Side-chain swaps in a nanobody against ATP phosphoribosyltransferase

The surface covered by this nanobody was a hydrophobic helical patch, edged by loops and the polar end of a second helix, on ATP phosphoribosyltransferase from Cupriavidus pinatubonensis. All structures and binding outcomes here were predictions, with no affinity measurements behind them.

Target sequence: MSPAFNASPNQLTLALSKGRIFKETLPLLEAAGIRVMEDPETSRKLILPTSDPAVRVIIVRASDVPTYVQYGAADFGVAGKDVLMEHGMTGLYAPIDLNIARCRMSVAVPAGFDYANAVRQGARLSVATKYVQTAREHFAKKGVHVDLIKLYGSMELGPLVGLSDAIVDLVSTGGTLRANNLVEVEEIVQISSRLVVNQAALKLKRERLTPILDAFEKASAALA

Starting nanobody: QVQLQESGGGLVQAGGSLRLSCATSTHISSDWVMAWFRQAPGKEREFVAVLRLSGDRTDYANSVKNRFTISRDNAKNTVYLQMNSLKPEDTAVYYCAAVNLKNIQGNLRDYLNWGQGTQVTVSS

In silico complex, binder last:
């Protein structure tokens, strides 16, 4: 492990991703008395200091946050429910729904595709998604036969180019779906970001973590 | 990698017609999909029309259905967008796009080839 990731025994490390999660987590950190001292969009540092010298932030890809927390490279982090469902919860505790970065995970098809009839007829559907495990579980629960095609982005183009019949993706305003002649036909789950905690850290660093967790919980409850 | 060059844009009165062309740098085969997208100022890029070379299948955005026709000329390595009954709402930069479906994995955007775009302006 490089010296840059070696925290002191009393230091807490928070894993965040850039973008919407970072921006929407800042008010929660402020409620805990913590300000991030550098902007991750302009800083070359992977480790950002905060106004509390006992707390630092590491910037990682959203999909990697659960792994960093699971293996103790971070004591806690903020991850979307979509990422957690796909990763699994081994070695993780997710005590708080932060009610930020809200969207939904949905099935979408081209306009004019009769999804309900295809399902009733037992048709085998090809589905492009980043969320292969979650989609598999969803369609298995419904008894829908699917061939899953893993993509890491631009799922909305799959049906347009004939790569898939449907997609499973995150939907916020629906603008991307409309721009690509897609309609949402089934909601799988509502998505928000969760606070996740390393299971060992919750016991070993309780006195430092508990005030922060309580502040996040109180602040996020005001958003509901 | 295929290079794409759009042409045929310009200024036209509402109700008029234009034909856009997209020349490809190489021969495109049945594994290819050709499409037109457009982007108006302040809006997201949106789908217009697609031609799937396997089976010569076409599809259109609802906003242009029955007014626009996508076609190709294999001898000239060119895909066309015939735009009829043009409306001011059709004003945008029009982009030709191409993807080879063979061995797609990862992010579809990484496999898309885009032209530089051609401006279409429809005046009332």
């Amino acid at each position: 492990m490089s010296p840059a990731f070696n925290a002191s025994p009393n230091q807490l490390t928070l894993a965040l991703s850039k973008g919407r999660i970072f921006k929407e987590t800042l008010p929660l950190l402020e409620a805990a008395g913590i300000r991030v001292m550098e902007d991750p969009e302009t800083s070359r540092k992977l480790i950002l200091p905060t106004s509390d010298p006992a707390v630092r932030v590491i910037i990682v890809r959203a999909s990697d946050v659960p792994t960093y927390v699971q293996y103790g490279a971070a004591d806690f982090g903020v991850a979307g429910k979509d990422v957690l469902m796909e990763h699994g919860m081994t070695g993780l505790y997710a005590p708080i729904d932060l009610n930020i970065a809200r969207c939904r995970m949905s099935v979408a098809v081209p306009a004019g595709f009769d999804y309900a009839n295809a399902v009733r007829q037992g048709a085998r559907l090809s589905v492009a998604t980043k969320y292969v495990q979650t989609a598999r579980e969803h369609f298995a629960k419904k008894g829908v036969h699917v061939d899953l095609i893993k993509l890491y982005g631009s799922m909305e183009l799959g049906p347009l180019v004939g790569l898939s019949d449907a997609i499973v993706d995150l939907v916020s305003t629906g603008g991307t779906l409309r721009a690509n002649n897609l309609v949402e036909v089934e909601e799988i789950v509502q998505i928000s970001s969760r606070l996740v905690v390393n299971q060992a850290a919750l016991k070993l660093k309780r006195e430092r973590l508990t005030p922060i967790l309580d502040a996040f919980e109180k602040a996020s409850a005001a958003l509901a | 990698q295929v290079q794409l060059q759009e042409s045929g844009g310009g200024l036209v009165q509402a109700g008029g017609s234009l034909r856009l062309s997209c020349a490809t740098s190489t021969h495109i085969s049945s594994d290819w999909v050709m499409a037109w997208f457009r982007q108006a100022p302040g809006k997201e890029r949106e789908f217009v029309a697609v031609l799937r070379l396997s089976g010569d299948r076409t599809d259109y955005a609802n906003s242009v259905k029955n007014r626009f026709t996508i076609s190709r000329d294999n001898a000239k390595n060119t895909v066309y967008l015939q735009m009829n009954s043009l409306k001011p709402e059709d004003t945008a930069v029009y982009y030709c796009a191409a993807v080879n479906l063979k061995n797609i994995q990862g992010n579809l955007r990484d496999y898309l080839n885009w032209g530089q775009g051609t401006q279409v302006t429809v005046s009332s």

Numbering ran sequentially along each chain, without an antibody scheme. At the start, the nanobody's Val33, Val99 and Leu101 gathered around target Val161, and its Arg52 hydrogen-bonded to the target backbone at Pro159 and Leu160. Framework Phe47 lay against target Leu160, Asn180 and Asn181, while CDR3, the third binding loop, covered target Leu151, Leu157 and Leu163. Each variant was built on and compared with the template, the best design up to that point.

The first variant, p.Ile104Leu + p.Gln105Leu in CDR3, came out far behind in the prediction. Ile104 had only grazed target Leu151 and Leu163, and Gln105 had no lasting partner. The variant could not be placed reliably, and those sparse contacts did not explain why.

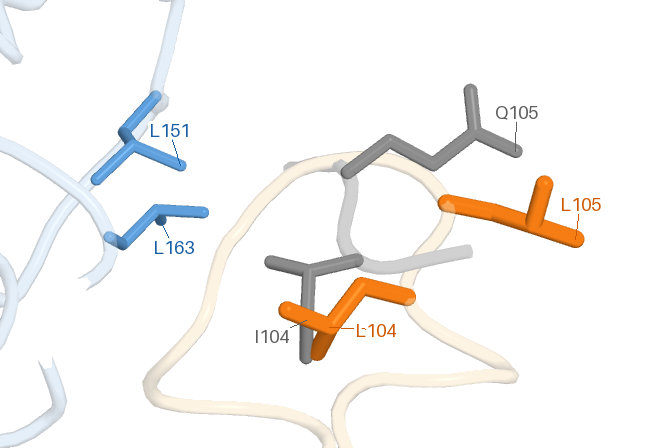
The p.Ile104Leu + p.Gln105Leu swaps overlaid near target Leu151 and Leu163, with old side chains gray, new ones orange and target residues blue. In every panel, a dashed line is a polar contact in that particular model; the description keeps to bonds found in a majority of the models.

With p.Asn107Tyr + p.Leu108Phe, predicted binding was much weaker. Asn107 had hydrogen-bonded to target Ser154, and Leu108 had nestled among target Leu151, Leu157 and Leu163. No convincing binding mode emerged, perhaps because two aromatic rings were too bulky for this stretch of CDR3.

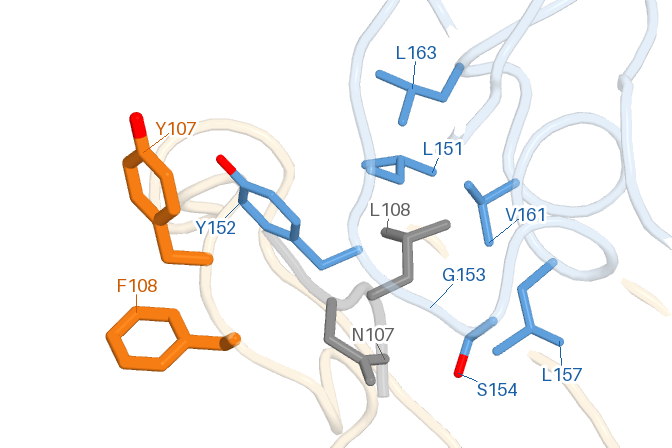
The p.Asn107Tyr + p.Leu108Phe swaps overlaid near target Leu151, Ser154, Leu157 and Leu163.

The combination p.Ile104Leu + p.Gln105Leu + p.Asn107Gly was expected to be a stronger binder and became the template. The nanobody shifted, setting Leu104 against target Leu157 and Leu105 against target Leu163. Gly107 only brushed target Tyr152, but Tyr111 took over the hydrogen bond to target Ser154, and Arg52 gained contact with target Val161. In exchange, Gly106 lost its backbone hydrogen bond to target Tyr152, and Leu108 and Leu112 left target Leu157. The same two leucines had fared badly alone, so the glycine made the difference in this background, possibly by letting the loop settle with both on hydrophobic surface.

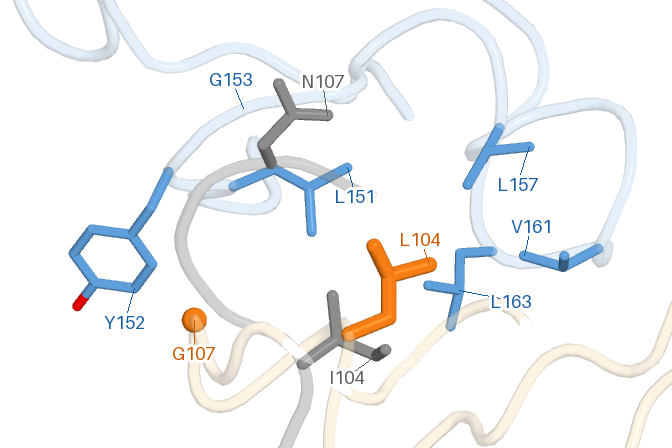
The p.Ile104Leu + p.Asn107Gly swaps near target Tyr152, Leu157 and Leu163, with the old binder superposed on the new pose.

Next, p.Arg52Lys + p.Leu104Ile + p.Gly106Ser was predicted to be deleterious. In CDR2, Lys52 lacked arginine's hydrogen bond to the backbone of target Leu160 and only skimmed target Val161 and Gly162, suggesting that charge alone was no substitute for the guanidinium group. Ile104 lay on target Leu151 and Leu163 instead of Leu157, and Ser106 lost glycine's faint contact with target Tyr152. Any of these could have contributed.

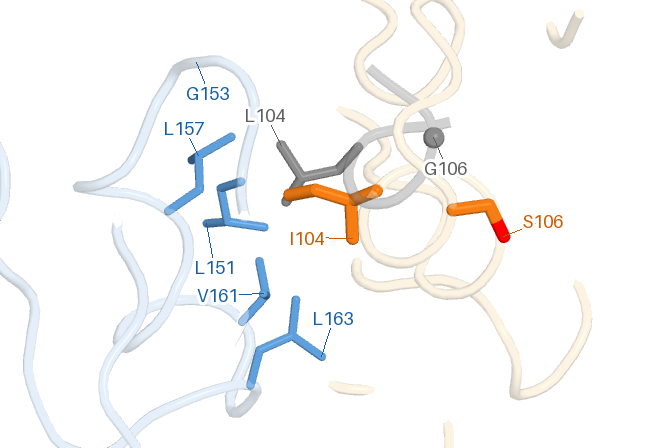
The p.Leu104Ile + p.Gly106Ser swaps beside target Leu151, Leu157 and Leu163.

The swaps p.Arg52Tyr + p.Leu101Ile + p.Leu105Trp were expected to hurt badly, and gave no dependable complex. Arginine's grip on the target backbone was removed, and the leucines on target Val161 and Leu163 gave way to a beta-branched side chain and a large ring, which may have fitted poorly despite being hydrophobic.

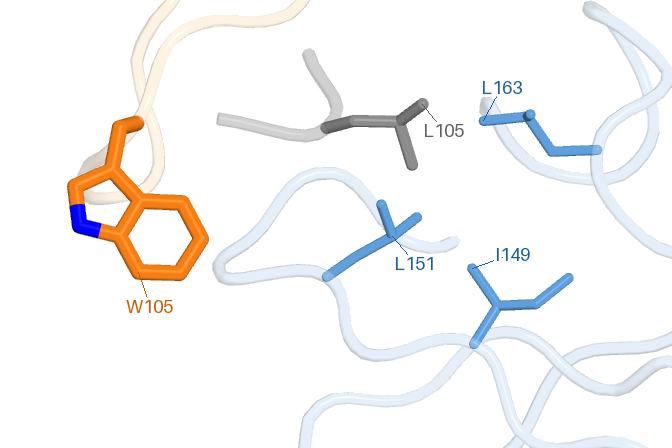
The p.Leu105Trp swap overlaid near target Ile149, Leu151 and Leu163.

For p.Gly106His + p.Gly107Arg + p.Tyr111Val, predicted binding was far weaker, and the placement was uncertain. Both glycines had lightly touched target Tyr152, and valine could not reproduce tyrosine's hydrogen bond to target Ser154. A long arginine at 107 may also have cost the loop the freedom that glycine allowed.

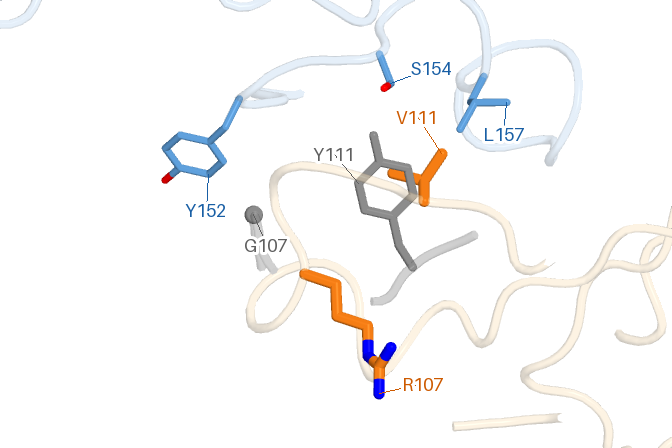
The p.Gly107Arg + p.Tyr111Val swaps overlaid near target Tyr152, Ser154 and Leu157.

The pair p.Gly106Lys + p.Tyr111Pro came out ahead in the prediction and was carried forward. Lys106, like the glycine, hardly met target Tyr152. Pro111 kept tyrosine's contact with target Leu157 but gave up the hydrogen bond to target Ser154, which therefore seemed dispensable. Leu104 now reached that serine, and framework Glu44 formed a salt bridge with target Arg178. Proline may have stiffened the loop usefully, though neither swap was tested alone.

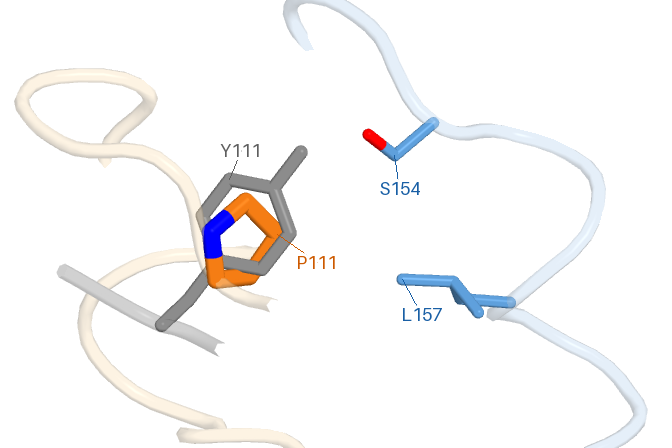
The p.Tyr111Pro swap beside target Ser154 and Leu157.

On that template, p.Ser54Lys + p.Val99Ile + p.Lys106Thr was predicted to be beneficial, and all three swaps were kept. Position 54 had no stable partner before or after, and Thr106 remained at the fringe of target Tyr152. Ile99 met target Leu157 and Val161 as valine had, while Leu112 regained target Leu157. Isoleucine's extra carbon plausibly filled the space better, but its share could not be separated.

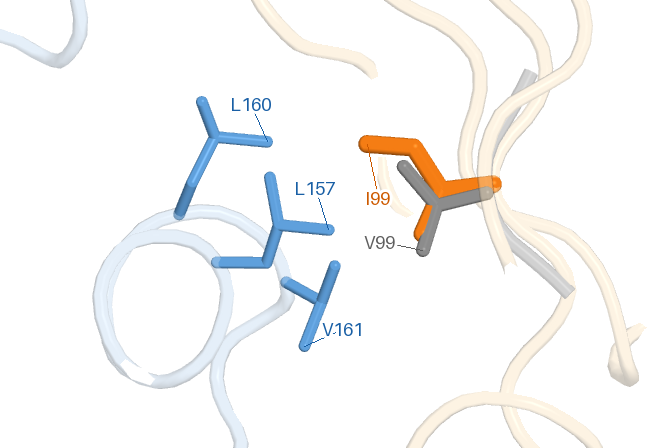
The p.Val99Ile swap beside target Leu157, Leu160 and Val161.

The variant p.Ile99Phe + p.Leu104Phe + p.Leu112Phe was expected to be a much weaker binder. All three original side chains had converged on target Leu157. Three rigid rings probably overcrowded that spot, although there was no trustworthy pose to confirm it.

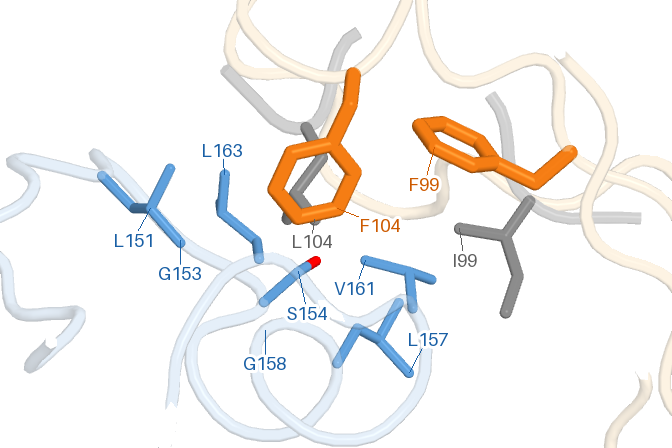
The p.Ile99Phe + p.Leu104Phe swaps beside target Leu151, Leu157 and Val161.

With p.Val50Phe + p.Leu104Ile + p.Leu105Gly, the design fell far behind in the prediction and had no clear position on the target. Val50 had rested on target Leu160, where a ring may not have fitted. The other swaps reshaped the leucine spanning target Leu151, Ser154 and Leu157 and removed the side chain covering target Leu163.

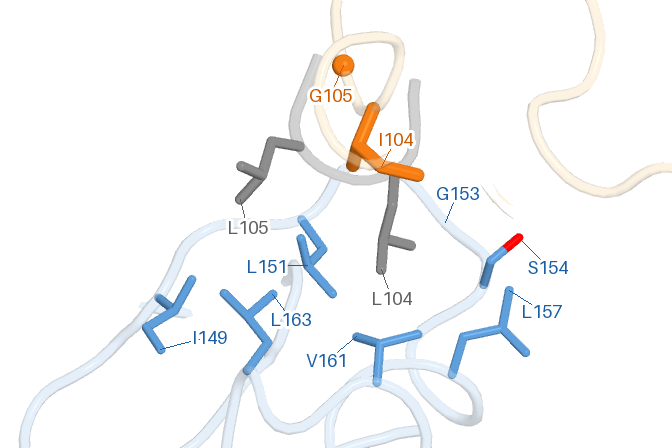
The p.Leu104Ile + p.Leu105Gly swaps overlaid near target Leu151, Leu157 and Leu163.

The set p.Arg52Ile + p.Leu104Ile + p.Leu105Met was predicted to be strongly deleterious, leaving the new contacts unresolved. An isoleucine side chain at 52 could not hydrogen-bond to target Leu160. The CDR3 swaps preserved hydrophobicity but altered branching, which may have spoiled the fit on target Leu157 and Leu163.

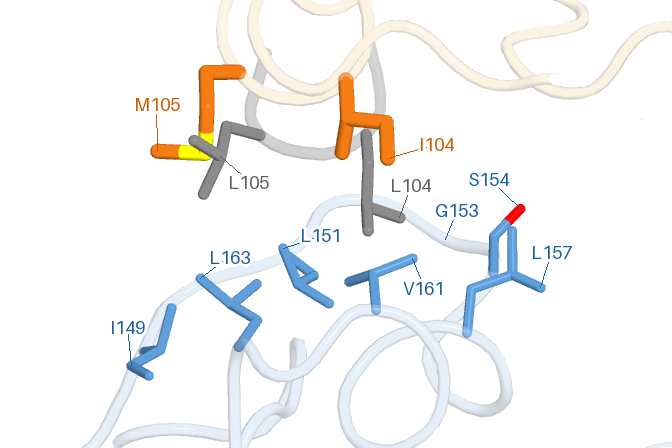
The p.Leu104Ile + p.Leu105Met swaps overlaid near target Leu151, Leu157 and Leu163.

Predicted binding for p.Arg52Thr + p.Leu101Val + p.Leu104His was much weaker, with no well-defined interface. Arg52 and Leu101 had both touched target Val161, and their shorter replacements may have failed to reach it. Histidine also brought a polar ring to a position that had lain against target Leu151 and Leu157.

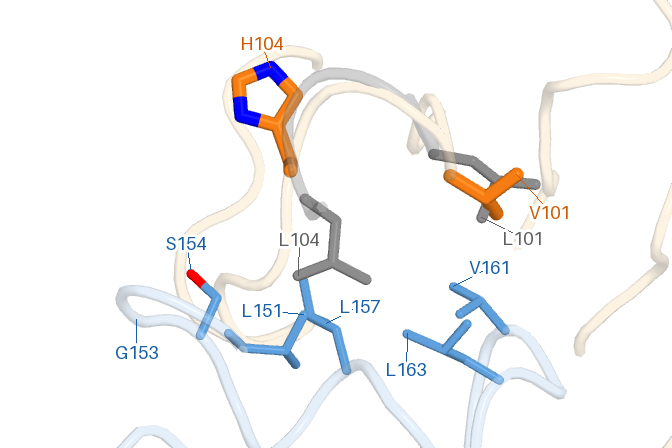
The p.Leu101Val + p.Leu104His swaps overlaid near target Leu151, Leu157 and Val161.

Together, p.Ile99Tyr + p.Leu101Ala + p.Gly107Val were expected to hurt greatly. Of two side chains that had cupped target Val161, one was enlarged and the other cut to a methyl group, while valine added bulk near target Tyr152. Crowding, a cavity or a stiffer loop were all plausible causes, as the complex could not be modelled reliably.

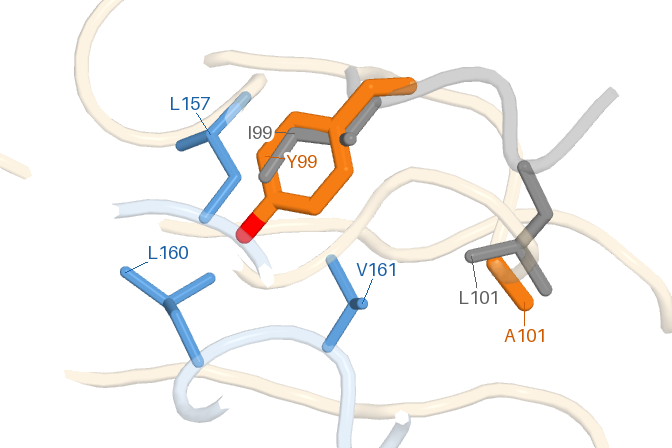
The p.Ile99Tyr + p.Leu101Ala swaps overlaid near target Leu157, Leu160 and Val161.

The variant p.Ile28Leu + p.Leu104Val + p.Leu105Ser came out far behind in the prediction, without a settled pose. Ile28, in CDR1, had made no persistent contact. Suspicion therefore fell on CDR3, where a smaller valine and a polar serine would offer less hydrophobic surface to target Leu151, Leu157 and Leu163.

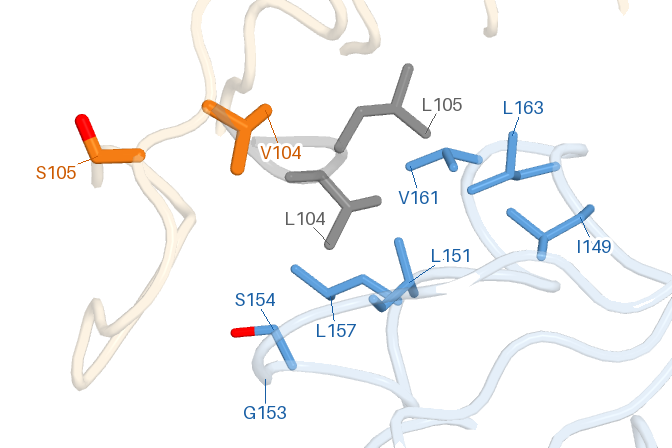
The p.Leu104Val + p.Leu105Ser swaps overlaid near target Leu151, Leu157 and Leu163.

A nanobody carrying p.Arg52Gly + p.Leu105Phe + p.Gly107Ala was expected to be a far weaker binder. It lost the arginine that had bonded to target Leu160, replaced the leucine on target Leu163 with a ring, and added a methyl group near target Tyr152. No credible arrangement was found, and the three effects could not be untangled.

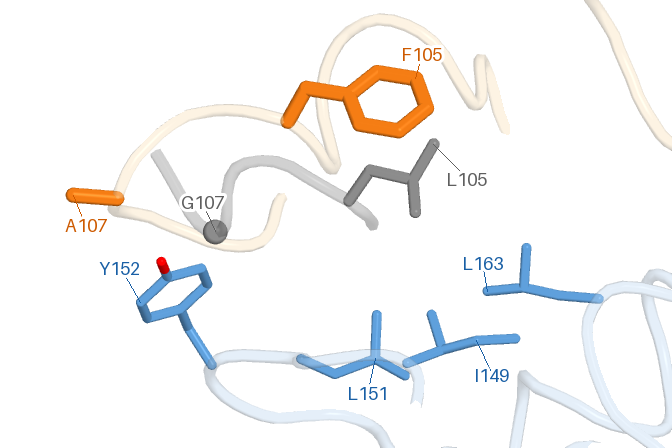
The p.Leu105Phe + p.Gly107Ala swaps overlaid near target Tyr152 and Leu163.

The swaps p.Leu101Ala + p.Leu105Tyr + p.Thr106Gly were predicted to be highly deleterious, and the binding mode was unclear. Thr106 had scarcely touched target Tyr152, so the likelier causes were trimming the leucine on target Val161 and exchanging the one on target Leu163 for a larger, more polar side chain.

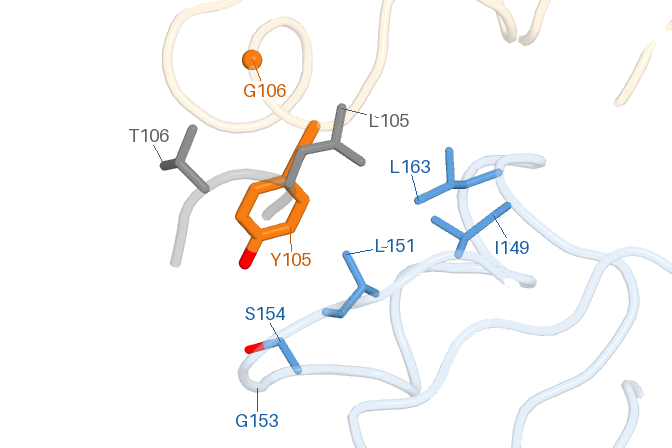
The p.Leu105Tyr + p.Thr106Gly swaps beside target Ile149, Leu151 and Leu163.

The best design overall was the template carrying p.Ser54Lys + p.Val99Ile + p.Ile104Leu + p.Gln105Leu + p.Gly106Thr + p.Asn107Gly + p.Tyr111Pro. Its predicted binding was far stronger than that of the starting nanobody, and its interface was modelled with confidence.

Final nanobody: QVQLQESGGGLVQAGGSLRLSCATSTHISSDWVMAWFRQAPGKEREFVAVLRLKGDRTDYANSVKNRFTISRDNAKNTVYLQMNSLKPEDTAVYYCAAINLKNLLTGLRDPLNWGQGTQVTVSS

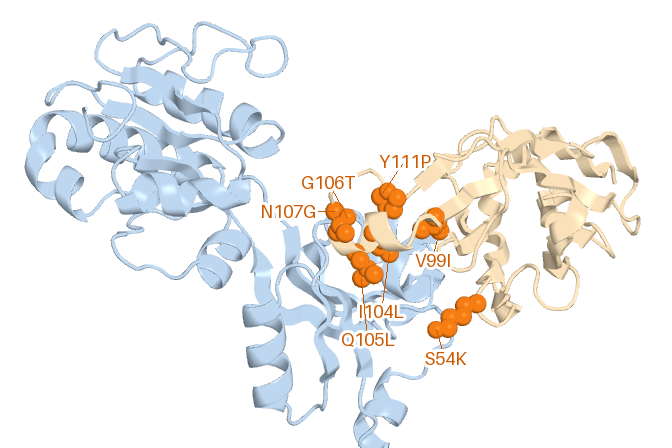
The whole final complex, with the target pale blue, the binder pale orange and side chains that differ from the start as orange spheres.

The predictions favored a binder that met this patch with medium-sized aliphatic side chains: Ile99, Leu104 and Leu112 around target Leu157, Val33 and Leu101 on target Val161, Leu105 on target Leu163, and Val50 on target Leu160. Phe47 added an aromatic contact and a backbone hydrogen bond to target Ala179. The polar side-chain anchors were Arg52, on the backbone of target Leu160, and Glu44, paired with target Arg178. Glycine was favored at 107 alongside the two new leucines, whereas 106 accepted several residues and 111 accepted proline.

The predictions argued against replacing Arg52 or Gly107, shortening or rebranching the contact leucines, and putting aromatic rings in place of the aliphatic contacts. Because those swaps always came in groups, the warnings applied more firmly to the pattern than to any single residue.